# Shaping a nanobody against TnpV

The target is TnpV, a protein from Bacillota, shown here as a sequence that may be just one domain of it. The binder is a 114-residue nanobody.

Target sequence: MKRKTKKINNHYVVDEIINHDENGYSGEAIELLAKFENYYEDLVSRQEAIIKEMDKLKAENKTNTVKFKQLFANKLNNSANLLILKQFGIH

Starting nanobody: QVQLQESGGGLVQAGGSLRLSCAASGSISGVNLLGWYRQAPGKQREFVAISIEGEIEYAGSVKGRFTISRDNAKNTVYLQMNSLEPEDTAVYYCNVLKNARFYWGQGTQVTVSA

The predicted pose of the binder on its target:
């Protein structure tokens, strides 16, 4: 992955061409930012879905099942990714 | 670099209690993912009790019998284990996520006799 930003005087800038039209701003740096945003939103959305399914299995007294253990492992992985992103100020 | 050292394991009869301690070499007050895992001979390591941003989850097999807690002033994580059963026999490990890395202790043996 090629870095799209550089630091100048305590601010990050993109020194690649950013296009502007009636729909907004576009460019390679914008496309990369959108990919990071999509990844973050996927983690959040997936975590919400996992929690709901785990809560359903808890209410059904099915916490000793393979399905519940797999959901919890996925919850842990997604939580770790979100917490690591948070340590970089992404939240 | 965080070093974790578990202690408090040992041999106990069924129905007994043990309190495991996990001492960290640095502050854990900002740690938002930590917990206890165990591995019995010939089995995969499994979660026991996990704290994620203060929300606690227990494995179904230990819920109601085990309690995770922490003392930030002592940089220590605890696992209170009550009503122990022979099936709880395992090496118990603690871990934390700090500085974007997972750290594991070396483990402490818990053996529960019938």
């Amino acid at each position: 992955m090629k870095r799209k930003t550089k630091k100048i005087n305590n601010h990050y800038v993109v020194d690649e061409i950013i296009n502007h039209d009636e729909n907004g701003y576009s460019g390679e740096a914008i496309e990369l930012l959108a990919k990071f945003e999509n990844y973050y939103e996927d983690l959040v959305s997936r975590q919400e879905a996992i929690i709901k399914e785990m809560d359903k299995l808890k209410a059904e007294n099915k916490t000793n099942t393979v399905k519940f253990k797999q959901l919890f492992a996925n919850k842990l992985n997604n939580s770790a990714n979100l917490l690591i992103l948070k340590q970089f100020g992404i939240h | 670099q965080v070093q974790l050292q578990e202690s408090g394991g040992g041999l106990v009869q069924a129905g007994g209690s043990l309190r495991l301690s996990c001492a960290a070499s640095g502050s854990i007050s900002g740690v938002n993912l930590l917990g206890w895992y165990r591995q019995a001979p010939g089995k995969q390591r499994e979660f026991v009790a996990i704290s994620i941003e203060g929300e606690i989850e227990y494995a179904g097999s230990v819920k109601g019998r085990f309690t995770i807690s922490r003392d930030n002033a002592k940089n220590t994580v605890y696992l209170q284990m009550n009503s122990l059963e022979p099936e709880d026999t395992a090496v118990y490990y603690c871990n934390v996520l700090k500085n974007a890395r997972f750290y594991w202790g070396q483990g402490t043996q818990v053996t529960v006799s019938a």

The site is mostly helical. At the outset, the nanobody's CDR2 loop and nearby framework sit around the target's Phe72, CDR1 lies against Ser79, Ala80 and Leu83, and CDR3 reaches toward Ile84 and Gln87. Numbering runs sequentially along each chain, without an antibody scheme.

Every structure and outcome here comes from a computational prediction, not a measurement. Each step makes a few swaps in the working design, the best nanobody so far, and is compared with it.

## 1. L33I and I50V

True or false: the L33I, I50V variant and the starting design bind about equally? False, the variant is predicted to bind far better, and it becomes the working design.

In CDR1, Ile33 keeps leucine's contacts with the target's Ser79, Ala80 and Leu83 and adds Leu76. In CDR2, the smaller Val50 still meets the target's Phe72, now joined by the nanobody's Ile52. Salt bridges to the target's Lys75 and Lys86 disappear, as does a hydrogen bond to its Asn64. A closer hydrophobic fit may outweigh those losses, though the credit belongs to the pair.

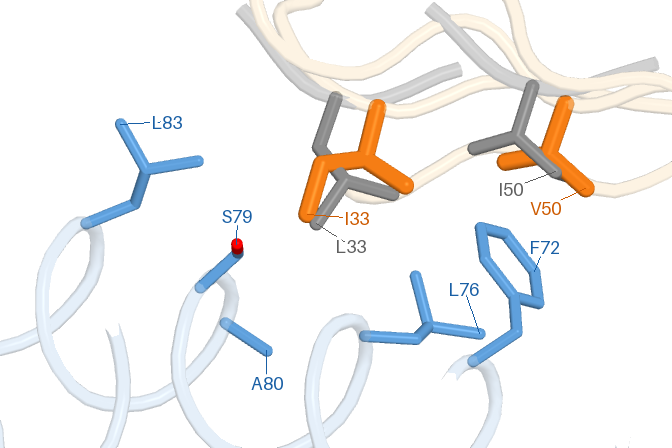
L33I and I50V beside Phe72, Leu76 and Leu83, with old side chains gray, new ones orange and target residues blue. Throughout, dashed lines are the polar contacts of just the one model drawn; some don't hold up in repeat predictions, and the text doesn't count them.

## 2. E57V, L97F and F102L

Do E57V, L97F and F102L help or hurt? They hurt predicted binding badly, leaving no reliable placement for the nanobody.

Glu57 in CDR2 lies along the target's Met54, Phe68 and Phe72 and forms a salt bridge with its Lys58. Valine is shorter and uncharged. Both CDR3 swaps reshape side chains that touch the target's Ala80, so the damage could come from either loop.

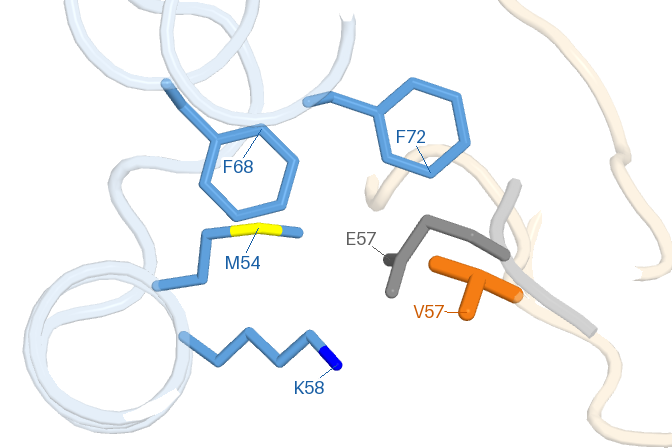
E57V near the target's Met54, Lys58, Phe68 and Phe72.

## 3. I33S and V50Y

Could I33S and V50Y give the target a stronger partner? No, the prediction is a far weaker one, with no settled binding position.

Serine offers a small polar group where Ile33 covers the target's surface from Leu76 to Leu83. Tyrosine brings a large ring where valine fits against the target's Phe72. The pair plausibly leaves a gap in one place and crowds the other.

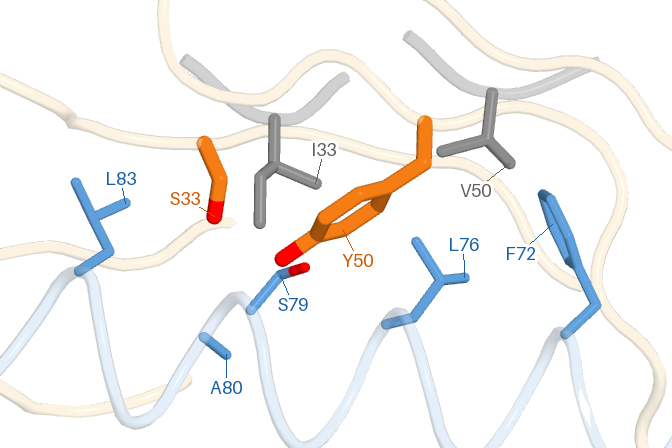
I33S and V50Y with the target's Phe72, Leu76 and Leu83.

## 4. I33V and F102Y

Is it true that I33V with F102Y leaves binding about the same? No, modelled binding is far worse, and the complex becomes uncertain.

Both changes look mild. Valine trims a carbon from Ile33, which touches the target's Leu76 and Leu83, while tyrosine adds a hydroxyl to the ring beside the target's Ala80. Either a lost contact or a buried polar group could be responsible.

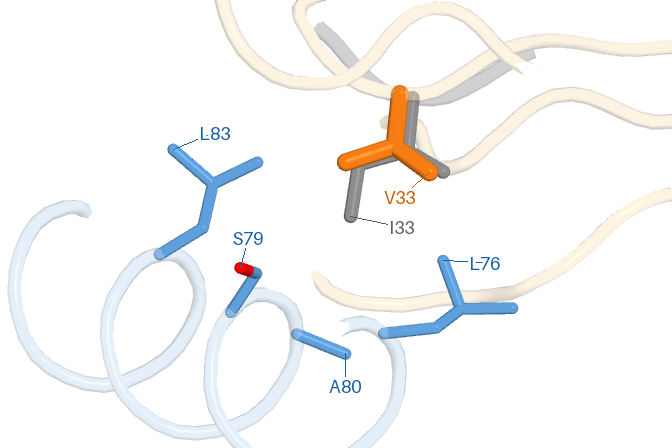
I33V beside the target's Leu76, Ser79, Ala80 and Leu83.

## 5. V50L, N99H and F102H

Are V50L, N99H and F102H a help or a hindrance? They are a large predicted hindrance, and no dependable arrangement emerges.

Leucine needs more room than Val50 beside the target's Phe72. In CDR3, Asn99 only grazes the target's Gln87, while His102 substitutes a polar ring for the hydrophobic one against its Ala80. Positions 50 and 102 are the likelier culprits, given their firmer contacts.

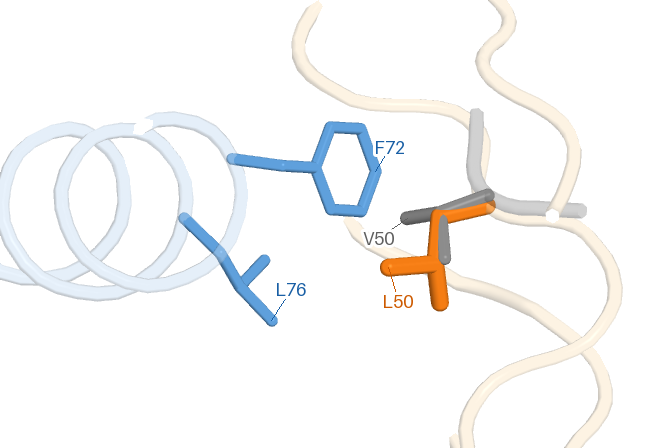
V50L next to the target's Phe72 and Leu76.

## 6. L34I, V50I and R101Q

Would L34I, V50I and R101Q make a stronger partner? No, a far weaker one is expected, and its position is unresolved.

Neither Leu34 in CDR1 nor Arg101 in CDR3 has a consistent target contact. That draws attention to the extra carbon at position 50, by the target's Phe72. Yet the starting design docks with Ile50, so indirect effects on loop shape may matter too.

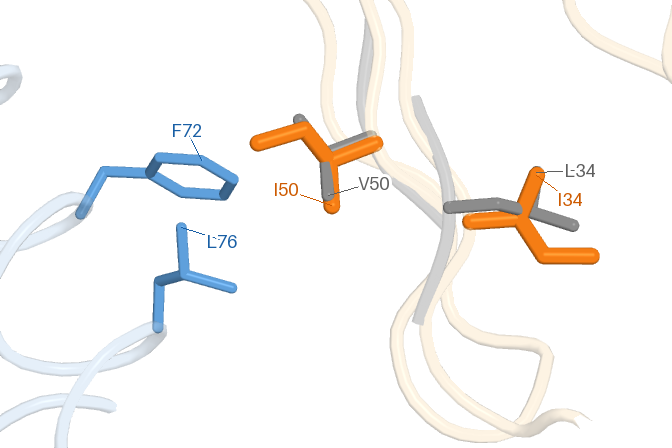
V50I and L34I, shown with the target's Phe72 and Leu76.

## 7. E57I, N99F and A100W

True or false: E57I, N99F and A100W together make little difference? False, the variant's computed binding is far worse.

Ile57 gives up the salt bridge to the target's Lys58, but keeps Met54, Phe68 and Phe72 and adds Lys75. Phe99 finds no lasting contact. Trp100 touches the target's Ile84 and Phe88 but lacks alanine's backbone hydrogen bond to Gln87. Elsewhere, the nanobody's Ile52 leaves the target's Phe72 and its Phe102 gains Leu76. These mixed changes do not explain so large a drop.

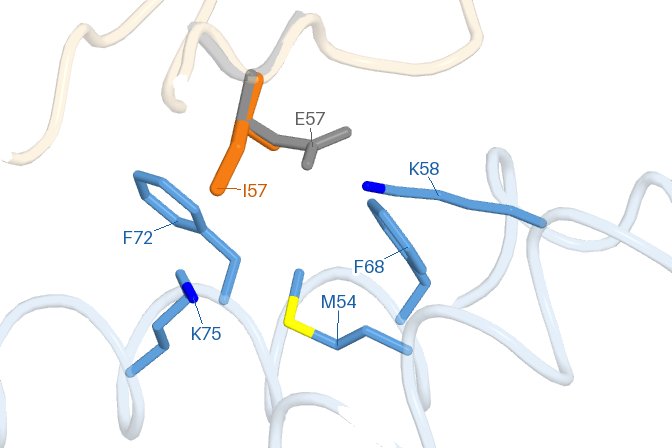
E57I among the target's Met54, Lys58, Phe68, Phe72 and Lys75.

## 8. L97F, K98Y and A100F

Do L97F, K98Y and A100F help or hurt? They help predicted binding, and all three enter the working design.

Leu97 touches only the target's Ala80, whereas Phe97 also reaches Leu83 and Ile84. Phe100 loses alanine's backbone hydrogen bond but rests against the target's Ile84, Gln87 and Phe88. Position 98 makes no regular contact before or after. Broader hydrophobic coverage by CDR3 is a reasonable explanation, and Phe97, present in step 2 as well, is evidently tolerated in this company.

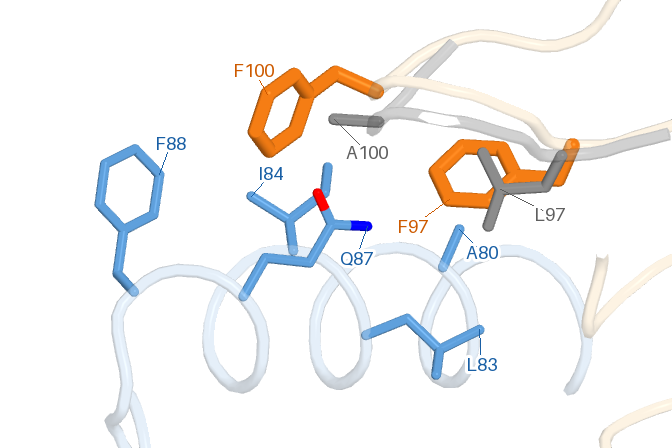
A100F and L97F against the target's Ala80, Leu83, Ile84, Gln87 and Phe88.

## 9. I33V, V50L and F102I

Does the target get a stronger partner from I33V, V50L and F102I? No, it gets a far weaker one in the prediction, with no convincing docked structure.

The swaps shorten the side chain by the target's Leu83, enlarge the one by Phe72, and remove the ring that now spans Leu76 and Ala80. All remain hydrophobic, which suggests that shape matters here as well as oiliness.

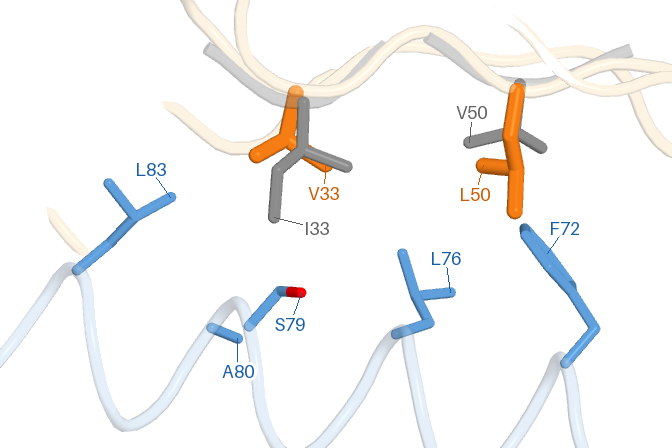
I33V and V50L, laid onto the earlier design's pose, near the target's Phe72, Leu76 and Leu83.

## 10. I33V, E53G and F97N

Does a variant with I33V, E53G and F97N bind about as well as the working design? It does not: predicted binding falls sharply, and its placement is unclear.

All three original side chains touch the target's Leu83. Valine shortens one, glycine removes another from CDR2, and asparagine makes the third small and polar. Together they probably uncover much of that hydrophobic patch.

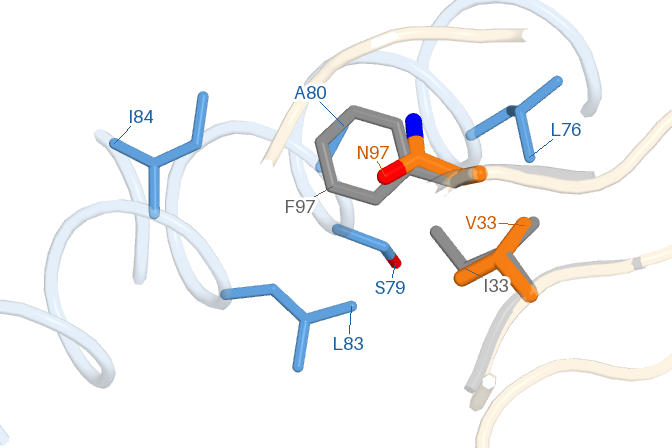
I33V and F97N, laid onto the earlier design's pose, by the target's Ala80, Leu83 and Ile84.

## 11. I33L, V50I and F100G

Do I33L, V50I and F100G improve things or set them back? They set modelled binding far back, with no trustworthy complex.

The first two undo step 1, restoring the leucine that did not reach the target's Leu76 and the larger residue beside Phe72. Glycine also strips away the ring touching the target's Ile84, Gln87 and Phe88, and may loosen CDR3.

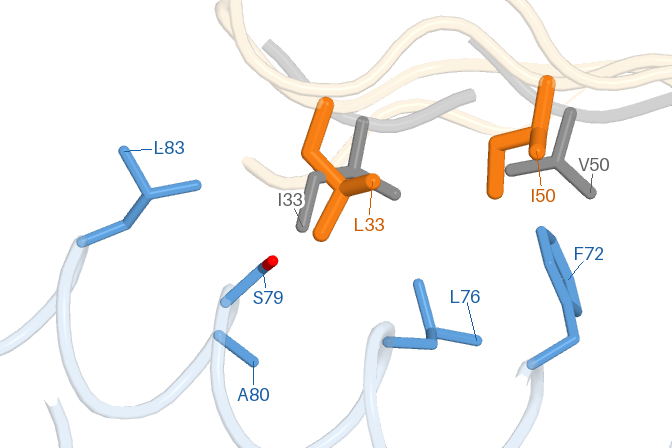
I33L and V50I beside the target's Phe72, Leu76 and Leu83.

## 12. I52R and F97L

Might I52R and F97L yield a stronger partner? No, the computed result is far weaker, and the nanobody has no clear resting place.

Ile52 in CDR2 sits against the target's Phe72, Lys75 and Leu76. Arginine would bring positive charge to hydrophobic neighbors and a lysine. Since earlier designs dock with Leu97, the arginine is the stronger suspect, though losing the ring may contribute.

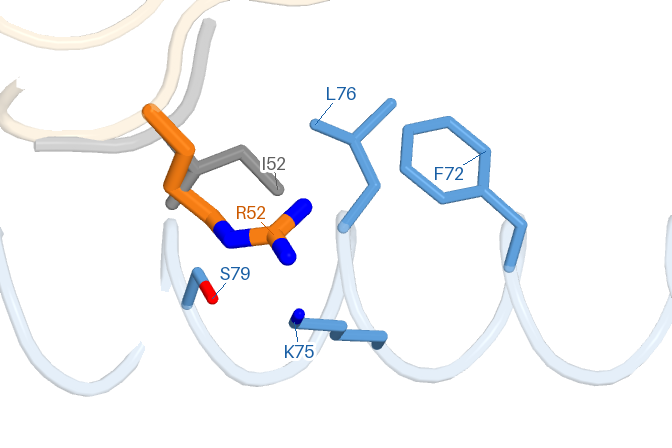
I52R, laid onto the earlier design's pose, near the target's Phe72, Lys75 and Leu76.

## 13. E53L, F97R and F102I

True or false: the E53L, F97R, F102I variant matches the working design? False, it is predicted to bind worse.

Leu53 keeps glutamate's contact with the target's Leu83. Arg97 leaves the target's Ala80, Leu83 and Ile84 to touch Leu76 and hydrogen-bond with Asn77. Ile102 loses the ring's hold on the target's Leu76 and Ala80, and the nanobody's Phe100 slips off Gln87. The new hydrogen bond apparently cannot repay the lost packing.

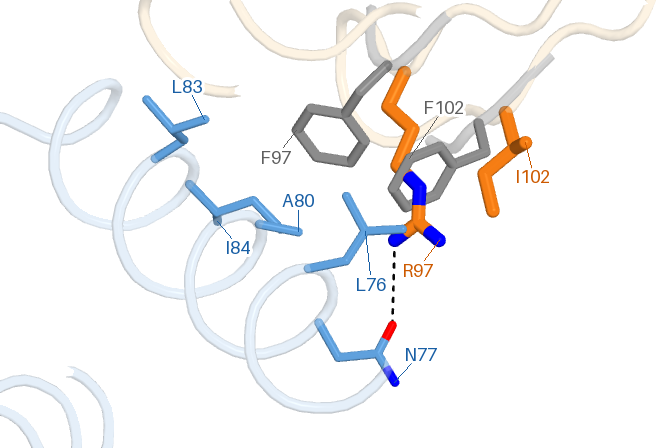
F97R and F102I with the target's Leu76, Asn77, Ala80, Leu83 and Ile84.

## 14. E57D, F97G and F100G

Do E57D, F97G and F100G help or hurt? They hurt greatly in the prediction, which cannot place the nanobody with confidence.

Aspartate keeps the charge at position 57 but has less reach toward the target's Lys58, Met54 and Phe68. The glycines remove both rings around the target's Ile84, probably costing hydrophobic contact while making CDR3 floppier.

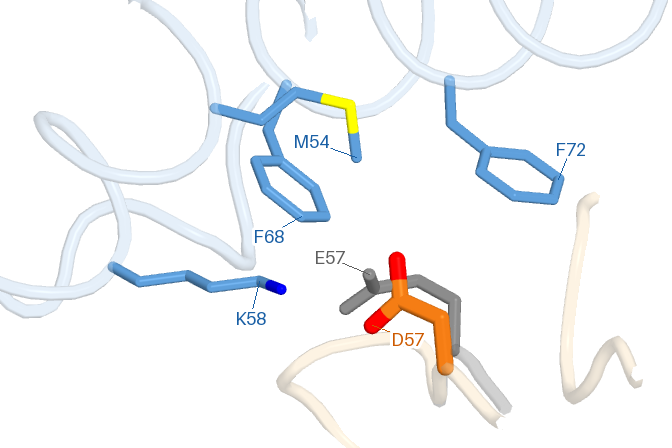
E57D, laid onto the earlier design's pose, by the target's Met54, Lys58, Phe68 and Phe72.

## 15. N32M, E57I and F100L

Could N32M, E57I and F100L give the target a stronger partner? Yes, they are predicted to, and this becomes the working design.

In CDR1, Met32 meets the target's Leu83 as asparagine did, but with a more hydrophobic side chain. Ile57 again lies along the target's Met54, Phe68, Phe72 and Lys75, and the nanobody's Glu55 takes over the salt bridge to Lys58. Leu100 keeps the target's Ile84 and Gln87 while releasing Phe88, and the nanobody's Ile52 leaves Phe72.

Better hydrophobic matching with the charge pairing preserved may explain the gain. E57I also appears in step 7, so its value cannot be judged apart from its companions.

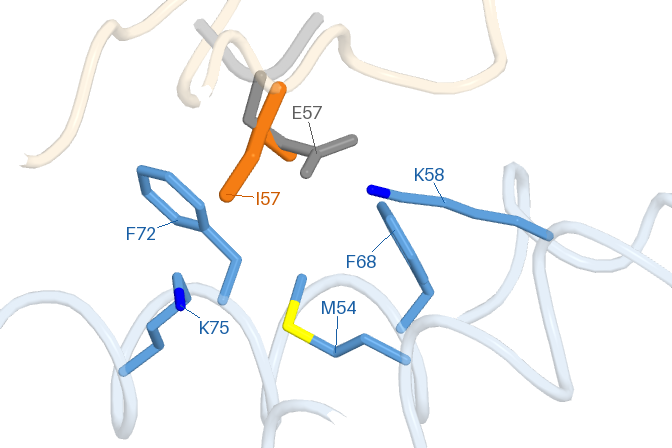
E57I alongside the target's Met54, Lys58, Phe68, Phe72 and Lys75.

## 16. V50I, E53Q and F97P

Is binding about equal after V50I, E53Q and F97P? No, it is expected to be far worse, with the docking left in doubt.

Glu53 now only brushes the target's Ser79 and Leu83, so glutamine seems the smallest disturbance. Isoleucine adds bulk by the target's Phe72, while proline removes the ring covering Ala80, Leu83 and Ile84 and constrains the CDR3 backbone.

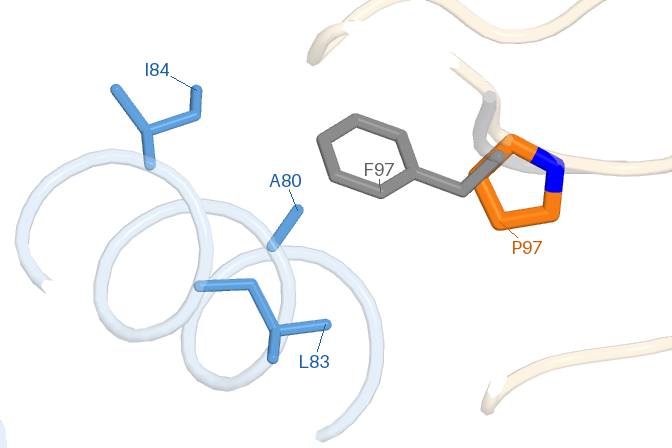
F97P, laid onto the earlier design's pose, near the target's Ala80, Leu83 and Ile84.

## 17. V50M, F97N and L100W

Do V50M, F97N and L100W help or hurt? They hurt predicted binding severely, and no credible complex forms.

Methionine lengthens the side chain facing the target's Phe72, and asparagine puts a polar amide where Phe97 covers Ala80, Leu83 and Ile84. Tryptophan is much bulkier than leucine beside the target's Ile84 and Gln87. It also features in step 7's decline, though never alone.

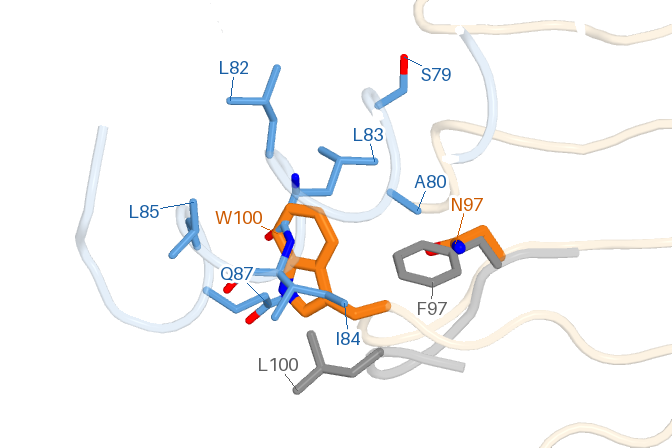
L100W and F97N, laid onto the earlier design's pose, around the target's Ala80, Leu83, Ile84 and Gln87.

## The final design and what TnpV favors

The best design comes from step 15 and carries N32M, L33I, I50V, E57I, L97F, K98Y and A100L relative to the start. It is predicted to bind far better than the starting nanobody, with moderate confidence in the modelled interface.

Final nanobody: QVQLQESGGGLVQAGGSLRLSCAASGSISGVMILGWYRQAPGKQREFVAVSIEGEIIYAGSVKGRFTISRDNAKNTVYLQMNSLEPEDTAVYYCNVFYNLRFYWGQGTQVTVSA

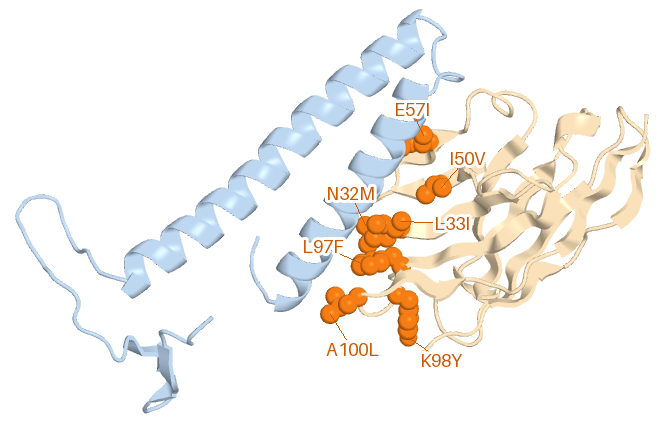
The final complex, with the target pale blue, the nanobody pale orange and side chains that differ from the start as orange spheres.

Because swaps always come in groups, the preferences for individual positions are inferences. The predictions favor a closely fitted hydrophobic face. Around the target's Phe68 and Phe72, that means the nanobody's framework Phe47, a compact Val50 and Ile57, with Ile52 nearby against Leu76. Along the target's Leu76 to Ile84, it means a branched Ile33, a hydrophobic Met32 and aromatic rings at 97 and 102. Nanobody position 100 accommodates leucine or phenylalanine beside the target's Ile84 and Gln87.

Charge fits around this core. The nanobody's Glu46 pairs with the target's Lys69, and its Glu55 with Lys58 and Lys75, although Glu55 also sits near the target's like-charged Asp55.

The predictions discourage shrinking position 33, enlarging 50, putting arginine at 52, replacing the rings at 97 and 102, and using glycine or tryptophan at 100. Even swaps that look conservative deserve caution, since this surface appears to select for side-chain shape as well as hydrophobicity.